# Side-chain swaps in a minibinder against a Bordetella DUF7716 protein

The target is a DUF7716 domain-containing protein from Bordetella.

Target sequence: MVQLEIGKFYPIEELISLVRAGADRDVVYSLYAHSGAESAYGGMLLFVGHTGDVEDDAEIPPEIVTRAGLAYFYNADQFQDVVDLAYNQKPDASTQEVINCLNHYAEKDDFLDLV

Starting minibinder: MEEYFKRLEKIRKELEKGKIEKVLKDLKDLLFDIIKDVKNISEKNKSRAIDLLHRVKKKSKEKVSEEEVDDMIDILFRILDEIEEDQKQIEKEQ

The predicted pose of the binder on its target:
Amino acid sequence: MVQLEIGKFYPIEELISLVRAGADRDVVYSLYAHSGAESAYGGMLLFVGHTGDVEDDAEIPPEIVTRAGLAYFYNADQFQDVVDLAYNQKPDASTQEVINCLNHYAEKDDFLDLV
Amino acid sequence: MEEYFKRLEKIRKELEKGKIEKVLKDLKDLLFDIIKDVKNISEKNKSRAIDLLHRVKKKSKEKVSEEEVDDMIDILFRILDEIEEDQKQIEKEQ
């Protein structure tokens, strides 16, 4: 079983594949992207990092996230759920179809039907 | 923990009155307090609370349906239930 590494960047395609294989479902992490990112896209780099904290009405991300110009992008549990649902619906779904599901869920709080 | 559950129930009642903007603000404030003040919150539940906080802040700048807001309230109820259960388990082991 391939394991996700905290502190590492992954192309979104590789991350989808690892998550589909069940990588690190018992590990708590958050997904971060370049601070200008508003949606997922093919080739996007996602940083697997520790969850941040909150102090005095301000969110405190991990120091490495701040120094790297990253911002919170996606919850790991939701990412995992969307990937699972996409492939449960359509085992041969393309990576782009899964990316579409991720964006739809982030925007609409609803799962995109692939079939 | 009872005080957080009571605050969330009041927020649900505000949603029933259609006060979506107030509900989103109150959810945000409640989430900040939970993340900041609740002792022995697990990393998993803290992560879930932080994610929900991000969702609430994003939806505050968008047009949202009552259903979307109700889903966020349900998620927070589940987070609070888990936090309370974790605290009971810790007490049992002591």

All structures and binding outcomes here are computed predictions, and none has been checked by experiment.

## K46L

The first variant carries K46L, a swap in helix 3 of the binder that is predicted to impair binding. In the starting design, K46 forms a salt bridge with D53 on a target strand. Leucine has no charge to offer that carboxylate, and the variant cannot be placed on the target with confidence. The charge pairing therefore seems to matter, and the starting design remains the running best.

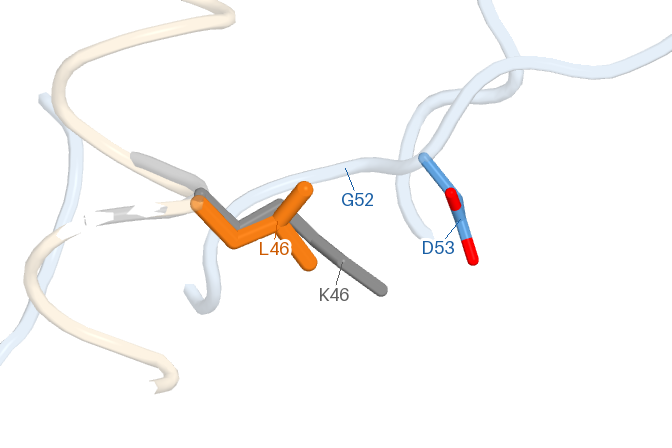
K46L overlaid on the earlier design's pose near target G52 and D53, with the old side chain in gray, the new one in orange and target residues in blue. The close-ups each come from a single predicted structure, whose polar contacts are dashed; some don't hold up in repeat predictions, and the text doesn't count them.

## L53N

With L53N, also in helix 3, predicted affinity is essentially unchanged. The binder's L53 only grazes target V54, and asparagine makes no lasting contact. Such a marginal hydrophobic contact apparently contributes little. The swap is not kept.

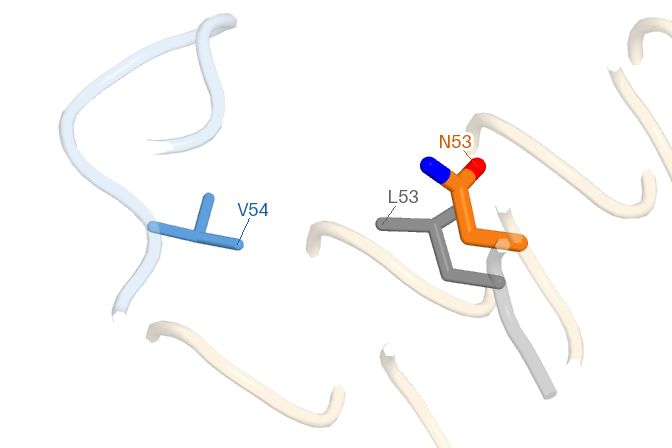
L53N beside target V54.

## H54G

The modelled interaction gets weaker with H54G. Binder H54 hydrogen-bonds to target E59 and rests against both E59 and Y72, so its ring supplies a polar partner and a flat packing surface at once. Glycine removes both and tends to destabilize helices. Either effect could explain why the variant has no well-defined position on the target.

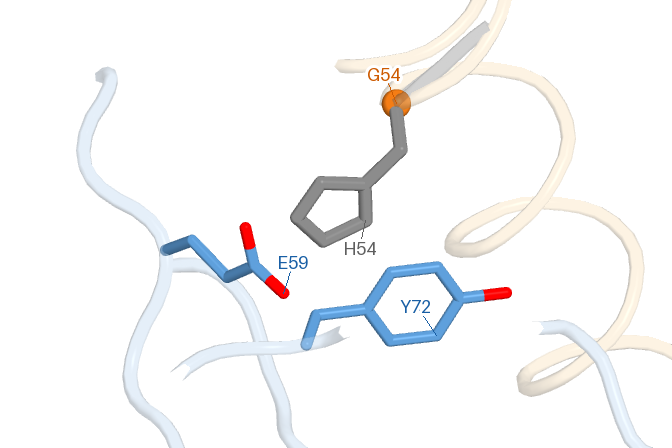
H54G overlaid on the earlier design's pose, with target E59 and Y72.

## D51Q and R55Y

The variant combining D51Q and R55Y scores below the running best. These positions lie a turn apart on helix 3. Binder D51 hydrogen-bonds to target Y72 and Q78 and sits against Y72 and N75, while binder R55 hydrogen-bonds to the same Q78 and forms a salt bridge with target D109.

Glutamine is longer than aspartate and uncharged, and tyrosine cannot replace arginine's positive charge. No reliable complex emerges, plausibly because this polar network is disrupted, although the effects of the two swaps cannot be separated.

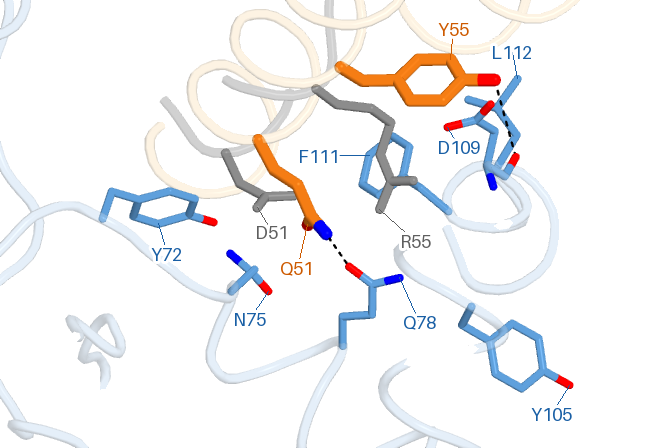
D51Q and R55Y among target residues including Y72, N75, Q78 and D109.

## S47Q and L53E

Predicted affinity decreases when S47Q and L53E are made together in helix 3, and the binding mode becomes uncertain. The binder's small S47 lies against T51 in a target loop, where glutamine may be too large. Binder position 53 has already tolerated asparagine, but glutamate adds negative charge near an acidic stretch of the target. Crowding, repulsion or both could be responsible.

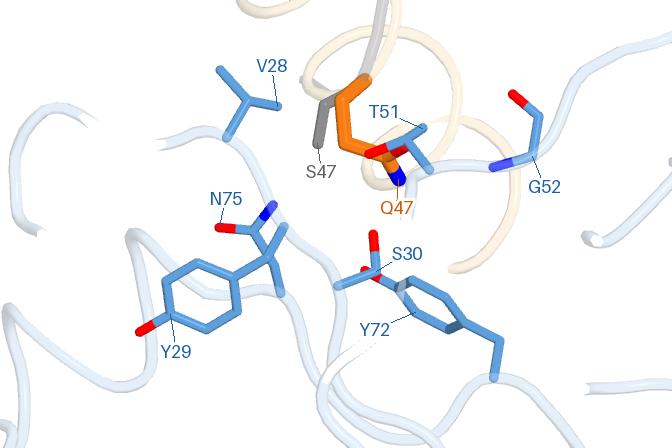
S47Q overlaid on the earlier design's pose, with target residues including V28, T51, G52 and N75.

## I35L and R48F

Together, I35L and R48F are predicted to improve binding by a large margin. At binder position 35, in helix 2, leucine keeps the hydrophobic contact that isoleucine made with target V54. In helix 3, R48 had no consistent partner, whereas F48 settles against target N75 and D77. A rigid aromatic ring can cover the surface of polar residues, and here it may fit better than a flexible arginine despite the nearby acid.

The unchanged binder residue K36 also gains a salt bridge with target D57. F48 is the most visible source of the gain, but neither swap is tested alone. Both are carried forward in the new running best.

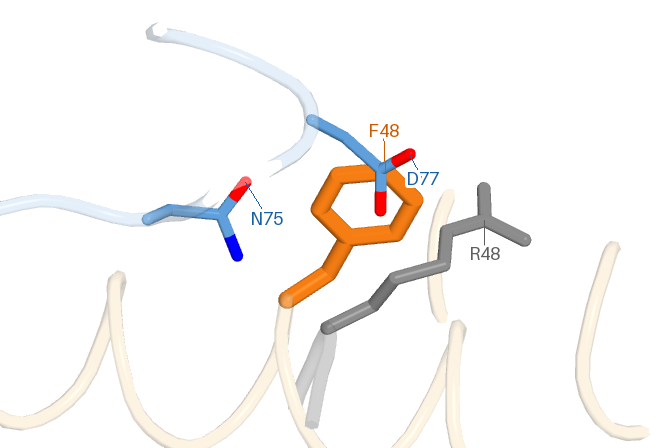
R48F beside target N75 and D77.

## F48E and I50E

With F48E and I50E, the modelled interaction gets much weaker. Binder F48 covers target N75 and D77, and binder I50 lies against target G52. The swaps trade these nonpolar contacts for carboxylates, one near D77 and the other near the target's D53 region. Lost packing and charge repulsion are both likely reasons that the model finds no convincing arrangement.

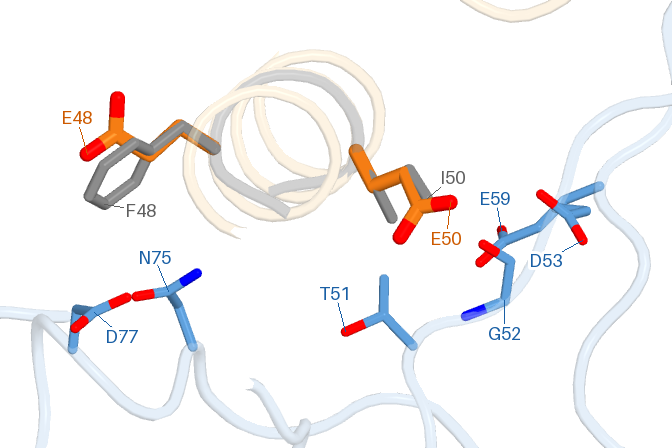
I50E and F48E overlaid on the earlier design's pose, with target residues including G52, D53, N75 and D77.

## F32Y and I50V

The F32Y and I50V variant scores about level with the running best. At position 32 of the binder's helix 2, tyrosine touches the same target residues as phenylalanine: V54, D57 and A58. At binder position 50, the shorter valine contacts target T51 in place of G52. Keeping an aromatic ring and a branched hydrophobic side chain appears sufficient to preserve the fit. Neither swap is retained.

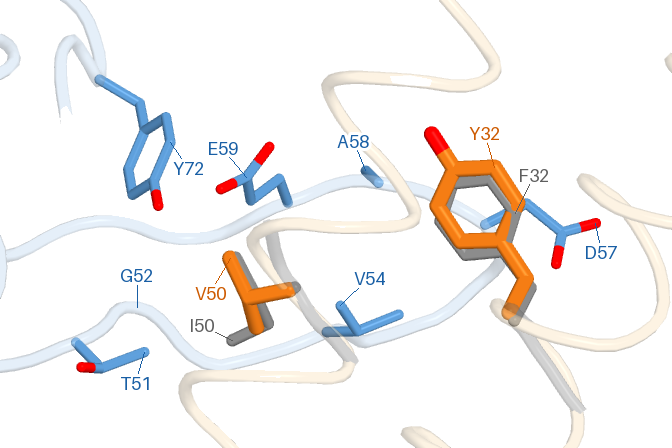
F32Y and I50V with target residues including T51, G52, V54, D57 and A58.

## F48T and I50V

Pairing F48T with I50V is predicted to impair binding severely, leaving no dependable model of the complex. Threonine is probably too short to cover target N75 and D77 as the binder's phenylalanine does, and it is less favorable in a helix. Since I50V was tolerated alongside F32Y, suspicion falls mainly on F48T, though that comparison does not isolate it.

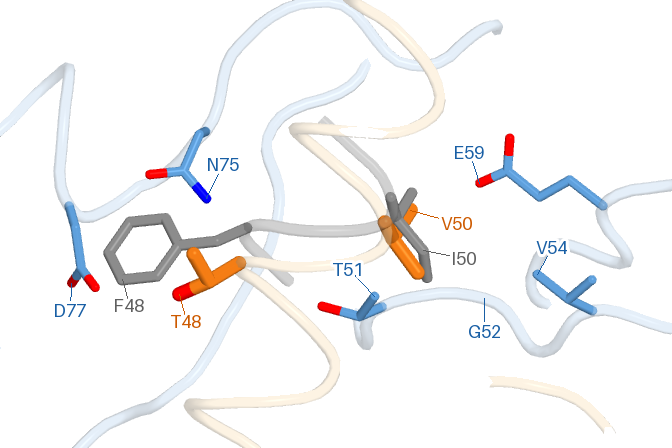
I50V and F48T with target residues including T51, G52, N75 and D77.

## L35P and F48L

Predicted affinity decreases sharply with L35P and F48L. Binder L35 normally contacts target V54, and a proline there lacks the backbone NH needed for regular hydrogen bonding in helix 2. Leucine at binder position 48 stays hydrophobic but lacks the broad face that F48 presents to target N75 and D77. The variant's placement is unresolved, and because proline alone could account for that, it says little about whether leucine can stand in for the ring.

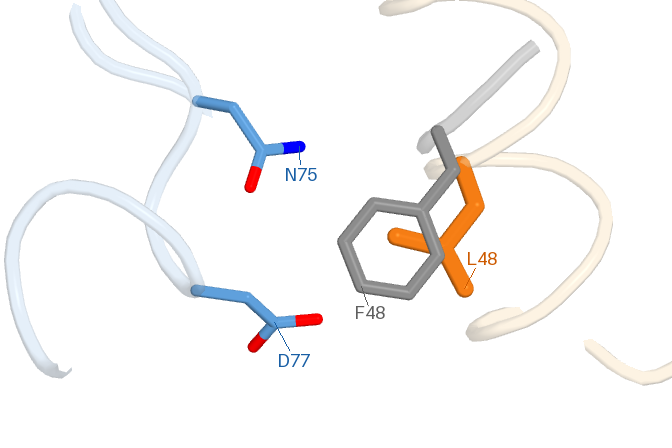
F48L beside target N75 and D77.

## D51L and I75Y

The variant with D51L and I75Y scores far below the running best. Leucine resembles aspartate in shape but cannot make binder D51's hydrogen bonds to target Y72 and Q78. Binder I75, in helix 4, only brushes target D109, and a bulkier tyrosine might disturb that edge or the binder's own fold. The lost hydrogen bonds are the more obvious explanation, but there is no trustworthy bound structure to confirm it.

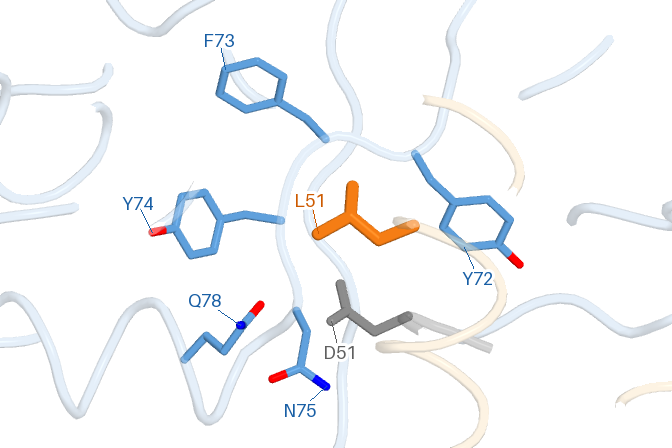
D51L among target residues including Y72, N75 and Q78.

## F32A and K59R

Introducing F32A and K59R makes the modelled interaction weaker. At binder position 32, alanine still touches target D57 but no longer reaches V54 or A58, and the salt bridge from binder K36 to D57 disappears. In helix 3, R59 forms a hydrogen bond to the backbone of target E107, a residue that K59 scarcely reached. The new bond apparently does not make up for the losses along helix 2, which suggests that position 32 needs its bulk.

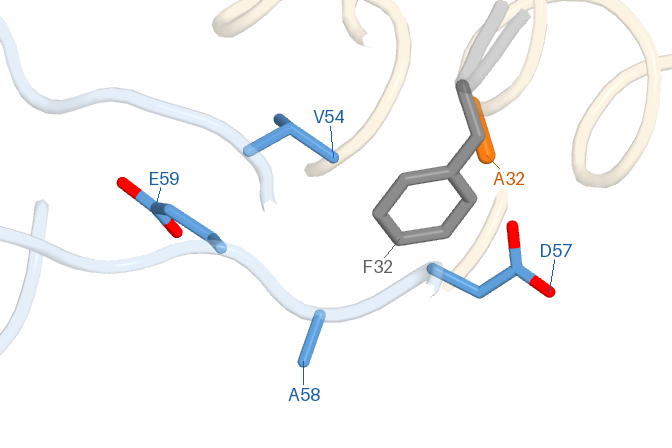
F32A with target V54, D57, A58 and E59.

## D51P and K58P

D51P and K58P together are predicted to impair binding greatly. They remove binder D51's hydrogen bonds to target Y72 and Q78, along with a salt bridge between binder K58 and target E107. Both prolines also fall in helix 3, which carries most of the interface. With no credible docking predicted, helix distortion cannot be distinguished from the loss of the side chains.

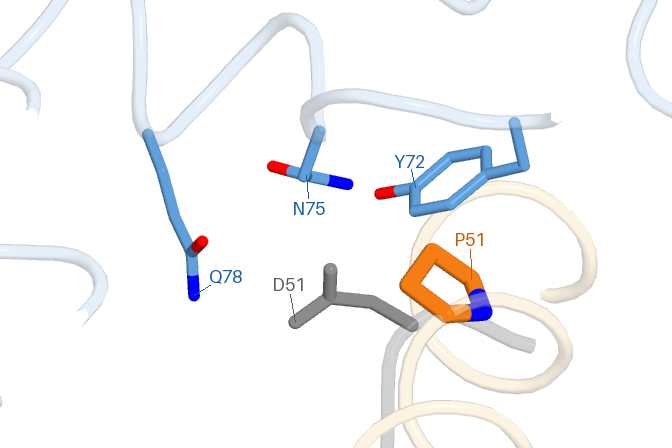
D51P with target Y72, N75 and Q78.

## K44R

Predicted affinity increases with the single swap K44R in helix 3. Binder K44 already lies against target D77 and forms a salt bridge with it. Arginine preserves both interactions while adding contact with target V28 and a hydrogen bond to the backbone of target R25.

Its longer reach and broad guanidinium group seem to let it span from the helix bearing D77 to the neighboring target loop, which lysine did not do. The gain belongs to this swap alone, and R44 joins the running best.

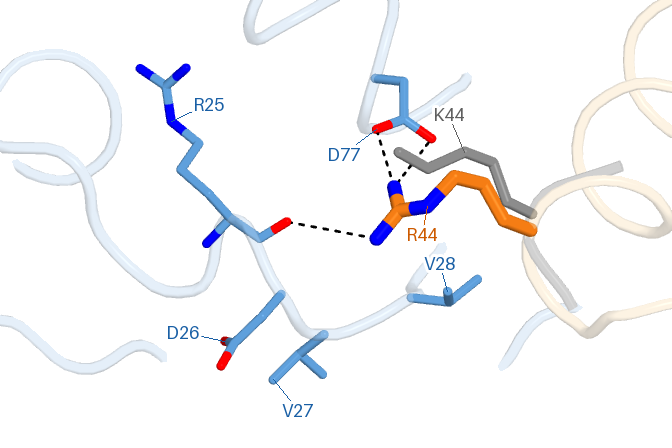
K44R with target R25, D26, V27, V28 and D77.

## R44I and D51L

The modelled interaction gets far weaker with R44I and D51L, and the variant adopts no clear position on the target. Isoleucine at binder position 44 can form neither the salt bridge with target D77 nor the hydrogen bond to the R25 backbone. Leucine at binder position 51 again forfeits the hydrogen bonds to target Y72 and Q78. Both sites probably need polar groups, although their separate shares in the decline are unknown.

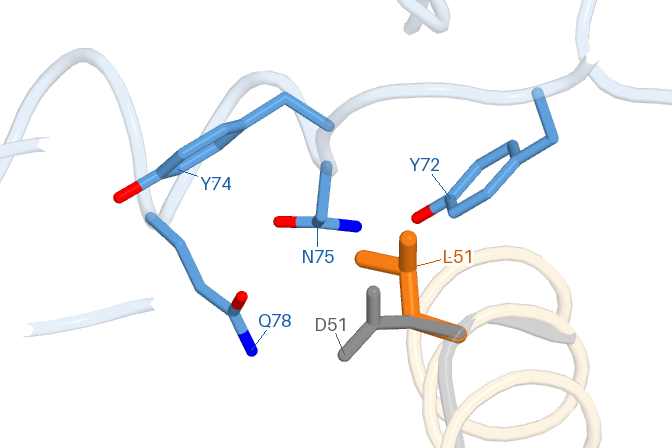
D51L overlaid on the earlier design's pose, with target Y72, Y74, N75 and Q78.

## K36Q and S47A

The combination of K36Q and S47A is predicted to improve binding. In helix 2 of the binder, Q36 gives up lysine's salt bridge with target D57. Instead it lies along target V54 and E55, hydrogen-bonds to the backbone of D56 and D57, and also bonds to the D57 side chain. A neutral amide that fits this loop closely may be worth more than an exposed charge pair.

In helix 3, A47 keeps serine's contact with target T51 and is a better helix former, while binder I50 loses its contact with target G52. The new contacts point toward Q36, but alanine may contribute too. Both swaps pass into the running best.

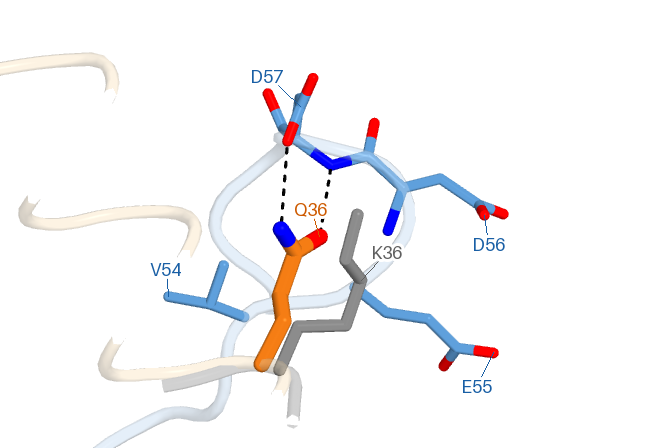
K36Q with target V54, E55, D56 and D57.

## K6E and E62K

Reversing charges with K6E and E62K leaves predicted affinity about where it was. Binder position 6 is in helix 1 and position 62 is in a loop, and neither engages the target consistently before or after the swaps. Although E62 lay near the like-charged target E107 in the starting design, lysine finds no partner there. The running best is unchanged.

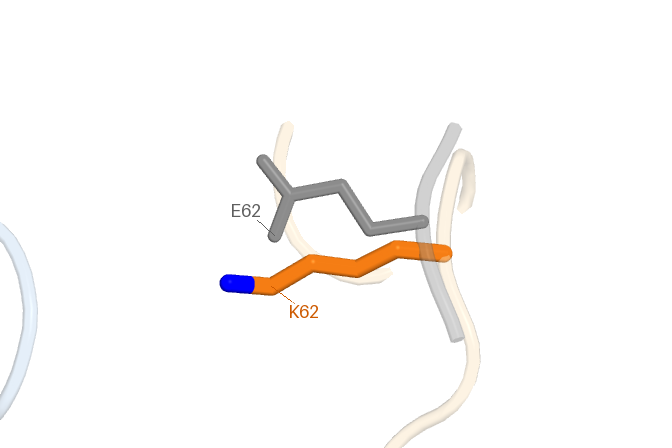
E62K, with no target residue close enough to be drawn.

## The final design

The best design overall carries I35L, K36Q, K44R, S47A and R48F. It scores far above the starting design, and its interface is predicted with confidence.

Final sequence: MEEYFKRLEKIRKELEKGKIEKVLKDLKDLLFDILQDVKNISERNKAFAIDLLHRVKKKSKEKVSEEEVDDMIDILFRILDEIEEDQKQIEKEQ

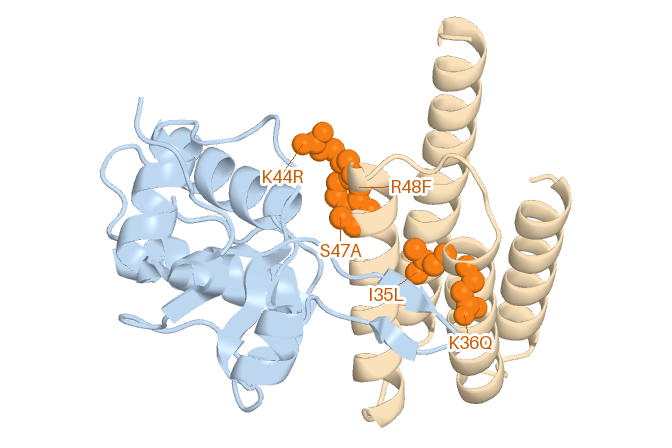
The whole final complex, with the target in pale blue, the binder in pale orange and the side chains that differ from the start as orange spheres.

## What the target wants from a binder

The predictions favor a binder whose helix 3 meets this acidic surface with well-placed polar groups. Binder R44 links target D77 to the R25 backbone, K46 pairs with target D53, and H54 engages target E59 and Y72. These positions have the most direct support, since each is probed by a single swap. Binder D51 and R55 also appear worth keeping, with D51 bonding to target Y72 and Q78, and R55 to Q78 and, in the final design, the A106 backbone.

Around these polar contacts, the models favor an aromatic ring at binder position 48 over target N75 and D77, and a small residue at 47 against target T51. On helix 2, they favor phenylalanine or tyrosine at 32 and an aliphatic residue at 35, both against target V54, with glutamine at 36 along the target's D56–D57 backbone. These preferences come from paired swaps and are less certain individually.

The predictions argue against replacing the polar anchors with hydrophobic residues, shrinking the rings at 32 and 48, adding carboxylates at 48 and 50, and putting proline into the contact helices or glycine at 54. Swaps at the margins, such as L53N, K6E and E62K, make little difference to predicted binding.